Design review of a nanobody against a DUF4258 domain-containing protein

The target was a DUF4258 domain-containing protein from Micromonosporaceae: MPYRWLQIAFGVIATRGIEPHEVIQVLSSGHRRIVPAHTPEGIPLRSIWGRTATGRALIVVVRPVEGFDSVIIGARELSATQGEEFEAWENGR

The starting nanobody, numbered sequentially rather than by an antibody scheme, was: QVQLQESGGGLVQAGGSLRLSCAASGSVVSKSMVTWYRQAPGKQREWVATMLSDGQTYYASSVEGRFTLSRDNAKNTVYLQMNSLKPEDTAVYYCNLFYKNRNYWGQGTQVTVSS

This is the structural model for those sequences.
Amino acid sequence: MPYRWLQIAFGVIATRGIEPHEVIQVLSSGHRRIVPAHTPEGIPLRSIWGRTATGRALIVVVRPVEGFDSVIIGARELSATQGEEFEAWENGR
Amino acid sequence: QVQLQESGGGLVQAGGSLRLSCAASGSVVSKSMVTWYRQAPGKQREWVATMLSDGQTYYASSVEGRFTLSRDNAKNTVYLQMNSLKPEDTAVYYCNLFYKNRNYWGQGTQVTVSS
């Protein structure tokens, strides 16, 4: 399923030094950790933890919509603590 | 192996228009994400616009309404129509094609907008 993008998501990732193709690499990765999240208003989100082709660890945040589609709303790098958590998760498989 | 060639840059007065082309070898544009970036001297590379493989387009706020992406799949080419150009649009413009998990870059084309 192709992902849709919020227009603002491109600006957000640009300010964080993240390229659109890196987001797609994480979303297409076969080794991803899906962490549920919510907006403050209670709207469900998914935080998708994964690696780009160069090994860069990112969190991509998507909002599920009706019909199995998801909308990319942003992305960022894992913090140092989150990076350690992600490595432990990867190695436990 | 995909090769990219940008063209269409040049010198133009403020308010003018240019059309950039990104021509790829092989029949890959319809299956690719194509992104334009720009870089002015001494600045970091800036995202300008992206066309997804399904044809959806997205633009930086600084160019939205002035720049338009299109493609010609038969010519394996993506176009960036740049209207209402401003001096702050002056930069080297780079085309990136993302296909089968690989990035391909052109060498860039210079756009200079004089006041």
């Amino acid at each position: 399923m192709p992902y849709r993008w919020l227009q603002i998501a491109f600006g957000v990732i640009a300010t964080r030094g993240i390229e659109p193709h890196e987001v797609i690499q994480v979303l297409s990765s076969g080794h991803r950790r899906i962490v549920p999240a919510h907006t403050p208003e209670g709207i469900p989100l998914r935080s998708i933890w994964g690696r780009t082709a160069t090994g860069r660890a990112l969190i991509v945040v998507v909002r599920p919509v009706e019909g199995f589609d998801s909308v990319i709303i942003g992305a960022r790098e894992l913090s140092a603590t989150q990076g350690e958590e992600f490595e432990a998760w990867e190695n436990g498989r | 192996q995909v090769q990219l060639q940008e063209s269409g840059g040049g010198l133009v007065q403020a308010g003018g228009s240019l059309r950039l082309s990104c021509a790829a070898s092989g029949s890959v544009v319809s299956k690719s994400m194509v992104t334009w970036y720009r870089q002015a001297p001494g600045k970091q590379r800036e995202w300008v616009a992206t066309m997804l493989s399904d044809g959806q387009t997205y633009y930086a706020s600084s160019v939205e309404g002035r720049f338009t992406l299109s493609r010609d799949n038969a010519k394996n080419t993506v176009y960036l129509q740049m209207n209402s150009l401003k001096p702050e649009d002056t930069a080297v413009y780079y085309c990136n094609l993302f296909y089968k998990n690989r990035n391909y870059w052109g060498q860039g084309t210079q756009v200079t907008v004089s006041s």

All structures were computer models, and effects on binding were predicted from them rather than measured.

The first variant carried Y58V in CDR2. The binder's Tyr58 lay against the target's Trp5, Gln7 and Phe10 and hydrogen-bonded to the Trp5 backbone. Predicted affinity after the change was reduced, and the starting design remained the baseline. The variant could not be placed reliably on the target, probably because valine was too short to cover what the ring had covered.

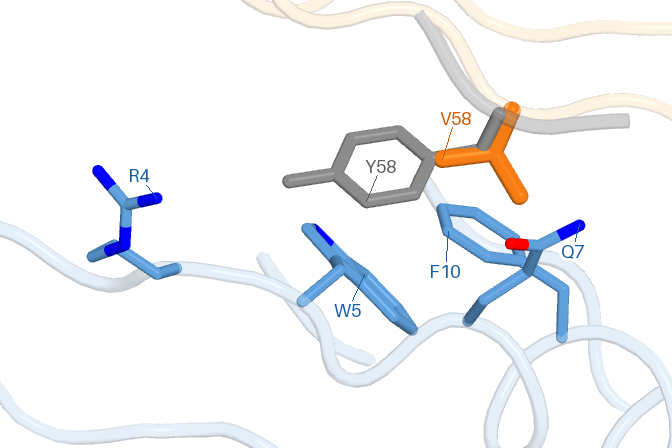
Y58V is shown with the old side chain in gray, the new one in orange, and the target's Arg4, Trp5, Gln7 and Phe10 in blue. Dashes in these pictures mark polar contacts in a single prediction; a bond that most other predictions lack is treated as absent in the text.

Q56R+Y59F also altered CDR2, where Gln56 grazed the target's Arg4 and Tyr59 hydrogen-bonded through its backbone to the target's Gln7. The pair had essentially no effect on predicted binding and was not kept. Arg56 stayed just as peripheral, and Phe59 retained the backbone bond, which needed no side-chain hydroxyl.

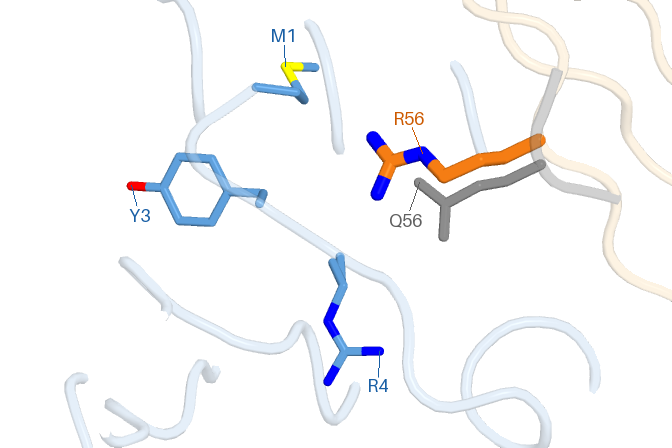
Q56R is shown with the target's Met1, Tyr3 and Arg4.

Through T50R+Y58L, the binder was modified at two CDR2 residues that both touched the target's Phe10, and its predicted affinity fell. No dependable binding arrangement emerged. A long, charged arginine may have suited this hydrophobic patch poorly, or leucine may have been an inadequate substitute for a flat ring.

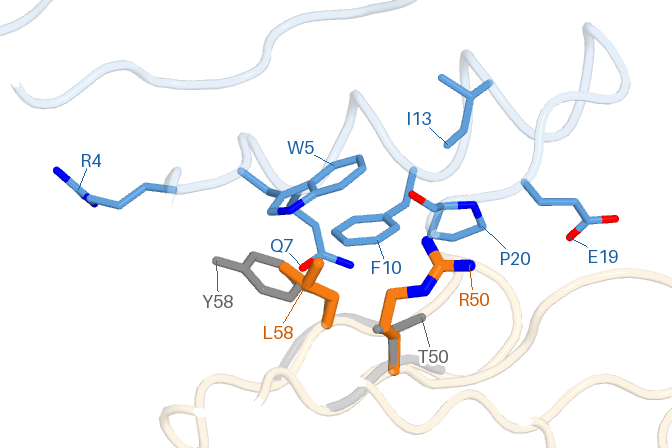
T50R+Y58L is laid onto the baseline's pose, near the target's Trp5, Gln7, Phe10 and Glu19.

T50H+F98L replaced Thr50, beside the target's Phe10, and CDR3's Phe98, which rested on the target's His21, Ile24 and Gln25. The consequence was worse predicted binding. The modelled complex was too uncertain to assign a cause, though histidine might have crowded a space that fitted threonine.

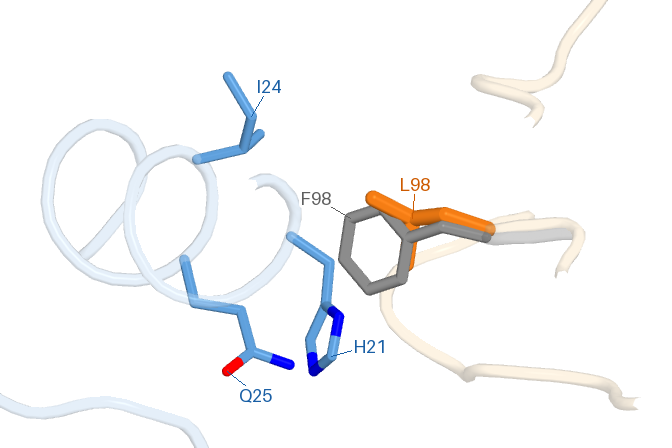
F98L is laid onto the baseline's pose, beside the target's His21, Ile24 and Gln25.

The binder was next altered by L52A+Y59F. In CDR2, Leu52 touched the target's Trp5, while Tyr59 made the backbone bond to the target's Gln7. The predicted grip stayed about as it was, and the baseline stood. Ala52 had no stable contact and Phe59 kept the bond, suggesting that the leucine's packing was dispensable.

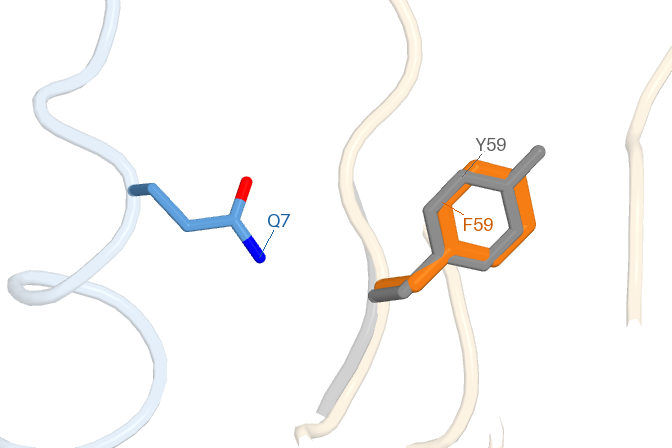
Y59F is shown with the target's Gln7.

T35I+N103P changed Thr35 in CDR1, which had no consistent contact, and Asn103 in CDR3, which touched and hydrogen-bonded to the target's His21. This variant was predicted to perform far better than the baseline and replaced it. Ile35 reached the target's Pro20, and Pro103 lay against His21 without the hydrogen bond. The binder's Trp47 gained contact with the target's Gly11, and its Glu64 bonded to the target's Gln7, while its Tyr37 and Phe98 stopped packing against the target's Glu19 and Gln25, respectively. Isoleucine plausibly filled a nonpolar gap and proline may have stiffened CDR3, but neither was tested alone.

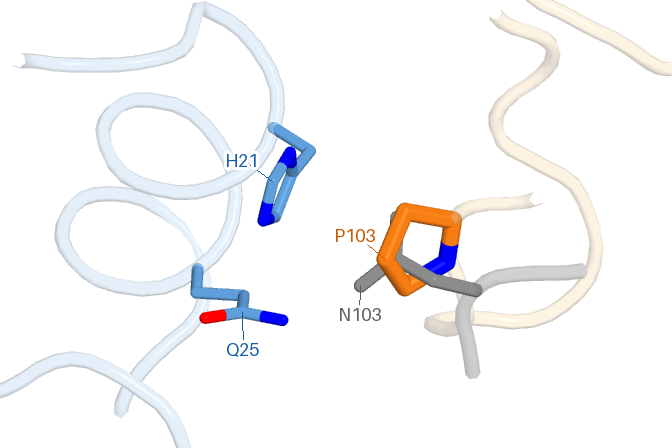
N103P is shown with the target's His21 and Gln25.

M33Y+P103N restored asparagine beside the target's His21 and replaced CDR1's Met33, which nestled against the target's Pro20, His21 and Ile24. Predicted affinity after these changes was greatly reduced, with no trustworthy placement of the binder. A rigid tyrosine may not have fitted where flexible methionine did, and any benefit of the proline was also lost.

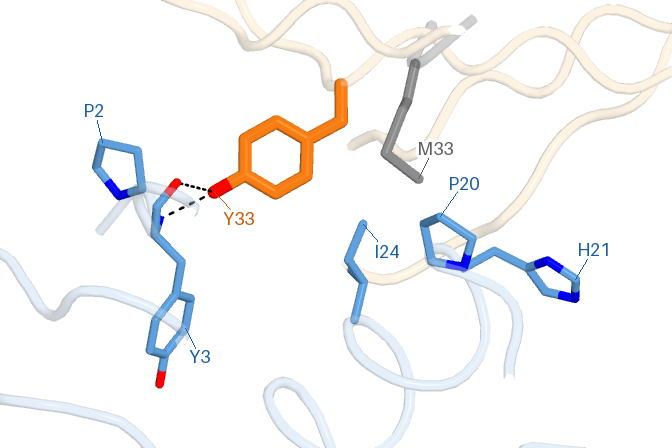
M33Y is shown with the target's Tyr3, Pro20, His21 and Ile24.

Y58K+N101S replaced the ring lying across the target's Trp5, Gln7 and Phe10, along with CDR3's Asn101, a hydrogen-bond partner of the target's Gln25. The pair weakened predicted binding severely, and the new contacts could not be established. Charge beside the target's aromatic rings was a likely cost, and serine may have been too short to reach Gln25.

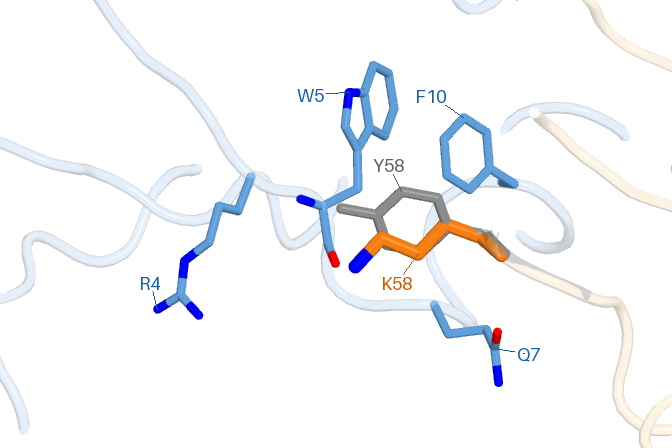
Y58K is laid onto the baseline's pose, beside the target's Trp5, Gln7 and Phe10.

Y59N+F98L modified the binder at Tyr59, backbone-bonded to the target's Gln7, and at Phe98, then resting on the target's His21 and Ile24. Its computed affinity fell. Asn59 kept the backbone bond, but Leu98 reached only His21. Hydrogen bonds from the binder's Tyr37 to the target's Glu19 and from the binder's Glu64 to Gln7 also disappeared. Either change could have shifted the fit.

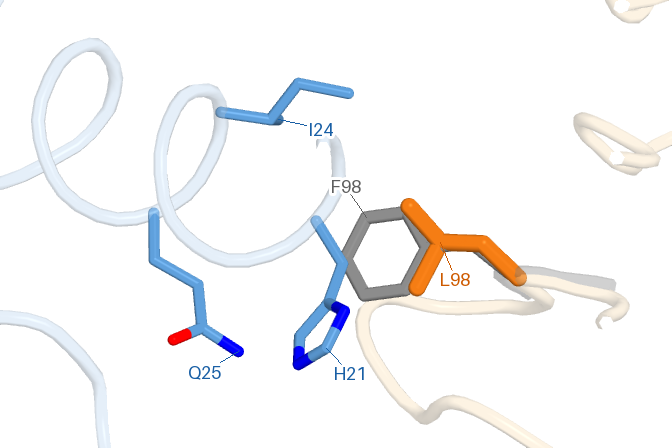
F98L is shown with the target's His21, Ile24 and Gln25.

L52Y put an aromatic ring in place of the leucine touching the target's Trp5. Predicted binding became much worse, and the variant found no convincing position on the target. Since alanine had been tolerated here, excess bulk seemed a likelier cause than loss of the leucine contact.

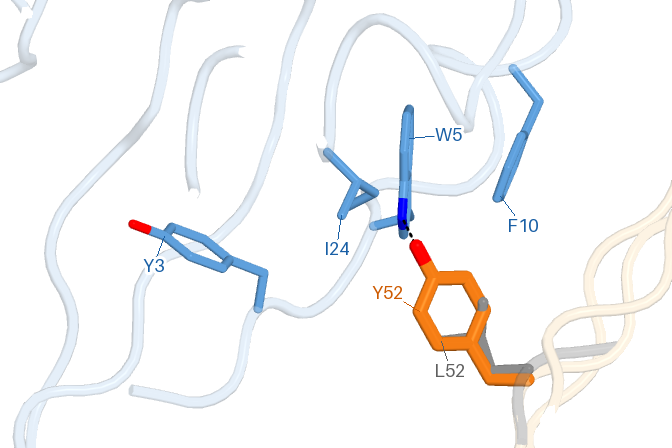
L52Y is shown with the target's Tyr3, Trp5, Phe10 and Ile24.

The binder was then altered by T50E+F98I, at the threonine against the target's Phe10 and the ring against the target's His21 and Ile24. Its predicted grip was greatly loosened, and the geometry was left in doubt. Burying a carboxylate beside Phe10 would probably have been costly, although the branched isoleucine could also have contributed.

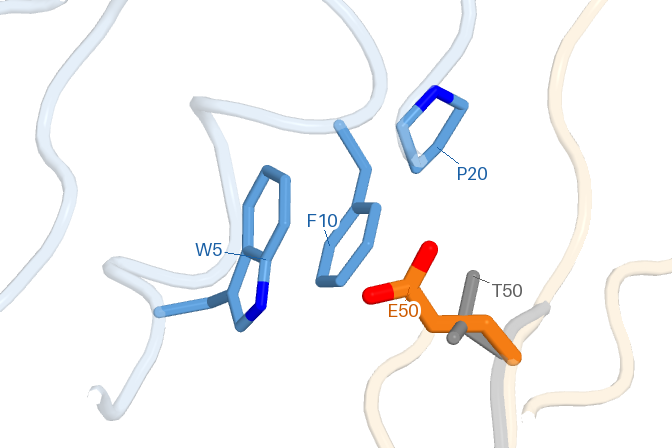
T50E is laid onto the baseline's pose, near the target's Trp5, Phe10 and Pro20.

I35Y+Y58N enlarged the residue touching the target's Pro20 and shrank the one spanning the target's Trp5, Gln7 and Phe10. The variant performed far worse than the baseline in the predictions and yielded no reliable complex. Tyrosine may have overfilled the space by Pro20, while asparagine offered the aromatic patch little nonpolar surface.

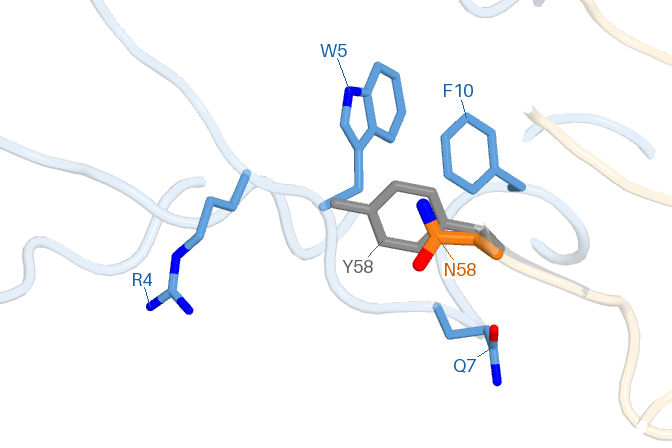
Y58N is laid onto the baseline's pose, beside the target's Trp5, Gln7 and Phe10.

Y58K was also tried alone, removing the tyrosine's contacts with the target's Trp5, Gln7 and Phe10. Predicted affinity afterward was sharply reduced, and the binder's orientation was uncertain. Lysine was therefore enough to cause a large loss without N101S, presumably because a flexible, charged chain could not replace the ring's packing.

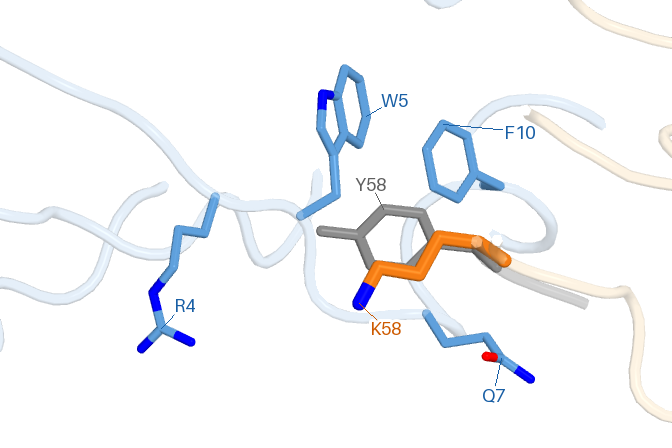
Y58K is shown with the target's Arg4, Trp5, Gln7 and Phe10.

Y58H+Y59K exchanged the neighboring CDR2 tyrosines, the first covering the target's Trp5, Gln7 and Phe10 and the second backbone-bonded to Gln7. The changes greatly weakened predicted binding and left no interpretable contacts. Histidine, though aromatic, may have been too small and polar, but the lysine's effect could not be separated out.

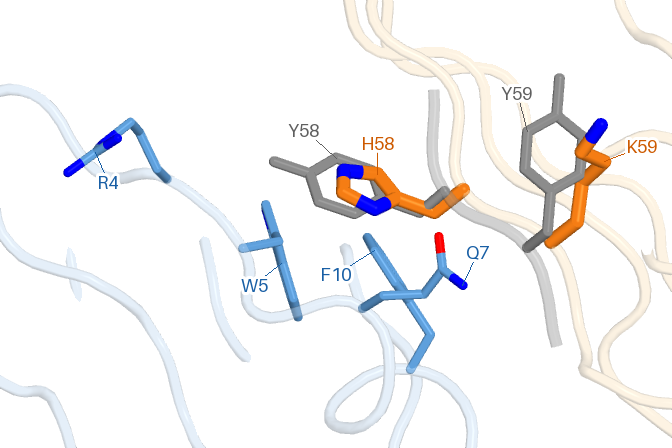
Y58H+Y59K is shown with the target's Trp5, Gln7 and Phe10.

Through Y58F, the binder shed only the hydroxyl of the tyrosine that hydrogen-bonded to the target's Trp5 backbone. Its predicted affinity rose, and this variant became the baseline. Phe58 lacked that bond but still covered the target's Trp5, Gln7 and Phe10, and the binder's Asn101 gained a backbone hydrogen bond to the target's Gln25. The phenyl ring appeared to be what mattered, and the hydroxyl's bond may not have repaid the cost of removing it from water.

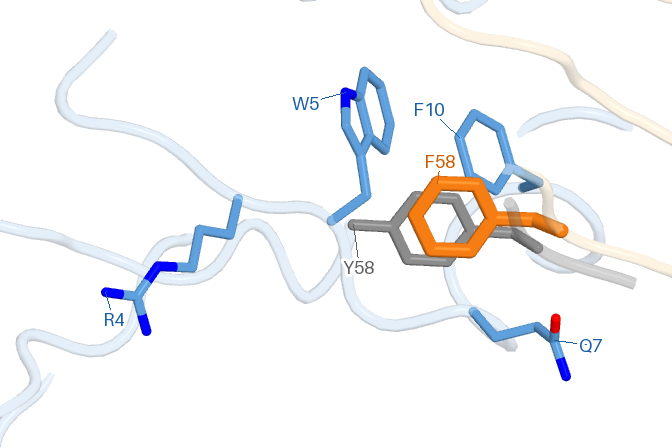
Y58F is shown with the target's Arg4, Trp5, Gln7 and Phe10.

Y59N+N96S changed Tyr59, with its backbone bond to the target's Gln7, and CDR3's Asn96, which only brushed the target's His21. Predicted binding worsened as a result. Asn59 preserved the bond and Ser96 made no lasting contact, so the contacts explained little. Both variants containing Y59N had lost ground, hinting that a ring at position 59 helped support CDR2.

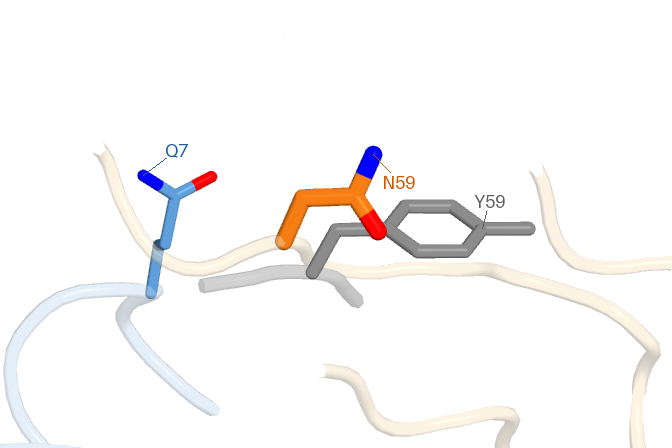
Y59N is shown with the target's Gln7.

F58T+Y59R altered the binder's ring over the target's Trp5, Gln7 and Phe10, together with the adjacent tyrosine bonded to Gln7. The expected grip was loosened drastically, and no credible complex was modelled. Threonine probably left the aromatic patch uncovered, and arginine may have added to the damage.

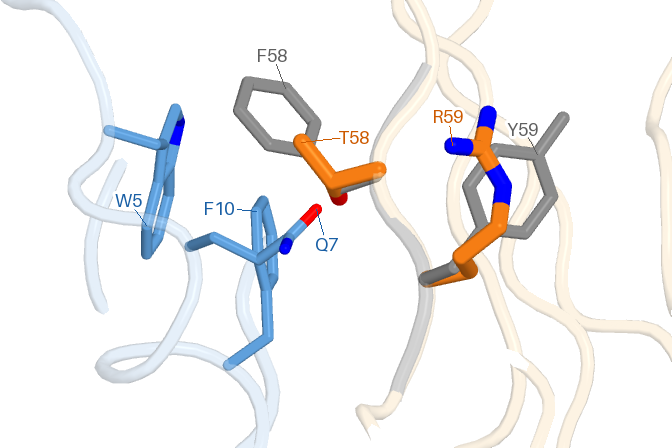
F58T+Y59R is laid onto the baseline's pose, beside the target's Trp5, Gln7 and Phe10.

N96S+F98S placed two serines in CDR3, where Asn96 grazed the target's His21 and Phe98 leaned on the target's His21 and Ile24. The variant was predicted to perform better than the baseline, and both changes were kept. Ser96 had no stable contact, and Ser98 only skimmed His21. The binder's Asn101 now packed against Ile24, its Met33 traded Ile24 for the target's Trp5, and its Tyr37 lost the hydrogen bond to the target's Glu19. Removing bulk may have let the loops settle differently against the target, though neither serine was tested alone.

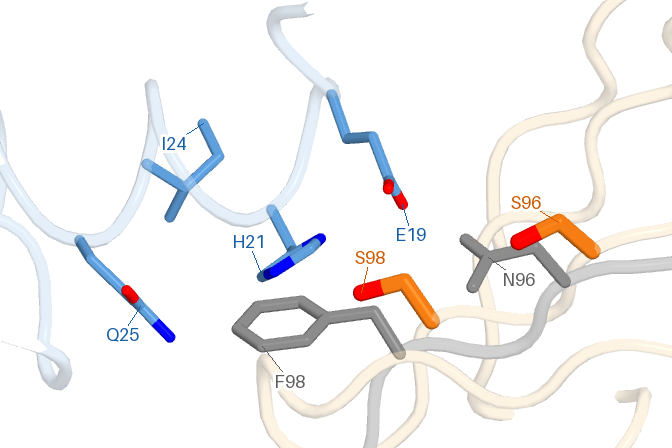
N96S+F98S is shown with the target's Glu19, His21, Ile24 and Gln25.

That variant was the best overall. It carried T35I+Y58F+N96S+F98S+N103P, had a confidently modelled interface, and was predicted to bind far better than the starting design. Its sequence was: QVQLQESGGGLVQAGGSLRLSCAASGSVVSKSMVIWYRQAPGKQREWVATMLSDGQTFYASSVEGRFTLSRDNAKNTVYLQMNSLKPEDTAVYYCSLSYKNRPYWGQGTQVTVSS

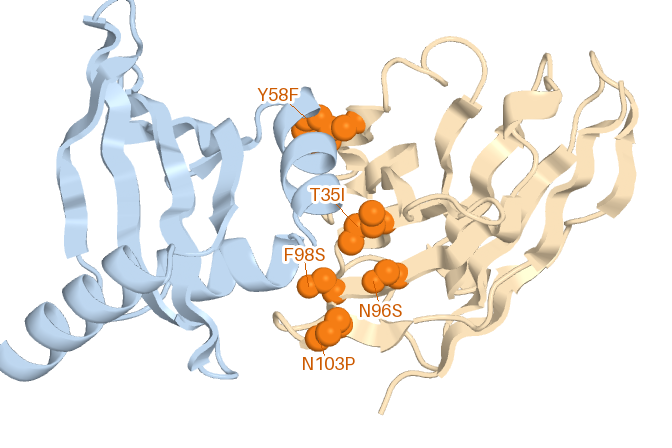
The final complex is shown with the target in pale blue, the binder in pale orange, and the side chains that differ from the start as orange spheres.

Taken together, the predictions favored closely fitted, mostly nonpolar packing on two target patches. At the target's Trp5, Gln7 and Phe10, the clearest preference was for a phenyl ring at binder position 58, with phenylalanine ahead of tyrosine. The binder's Trp47 and small Thr50 also covered Phe10. Position 59 bonded to Gln7 through its backbone and accepted tyrosine or phenylalanine, while position 52 accepted leucine or alanine.

Along the target's helix from Pro20 to Gln25, the favored binder combined Met33 and Ile35 against Pro20, Pro103 against His21, and Asn101 against Ile24 and Gln25, with small serines at positions 96 and 98. In its framework, Gln44 hydrogen-bonded to the backbone of the target's Thr15, and Trp105 rested on the target's Glu19. Individual hydrogen bonds appeared expendable, since every accepted variant gave one up.

The predictions argued most directly against valine or lysine at binder position 58 and tyrosine at 52. On the weaker evidence of paired changes, they also disfavored leucine or polar residues at 58, larger or charged residues at 50, tyrosine at 33 or 35, and asparagine or basic residues at 59.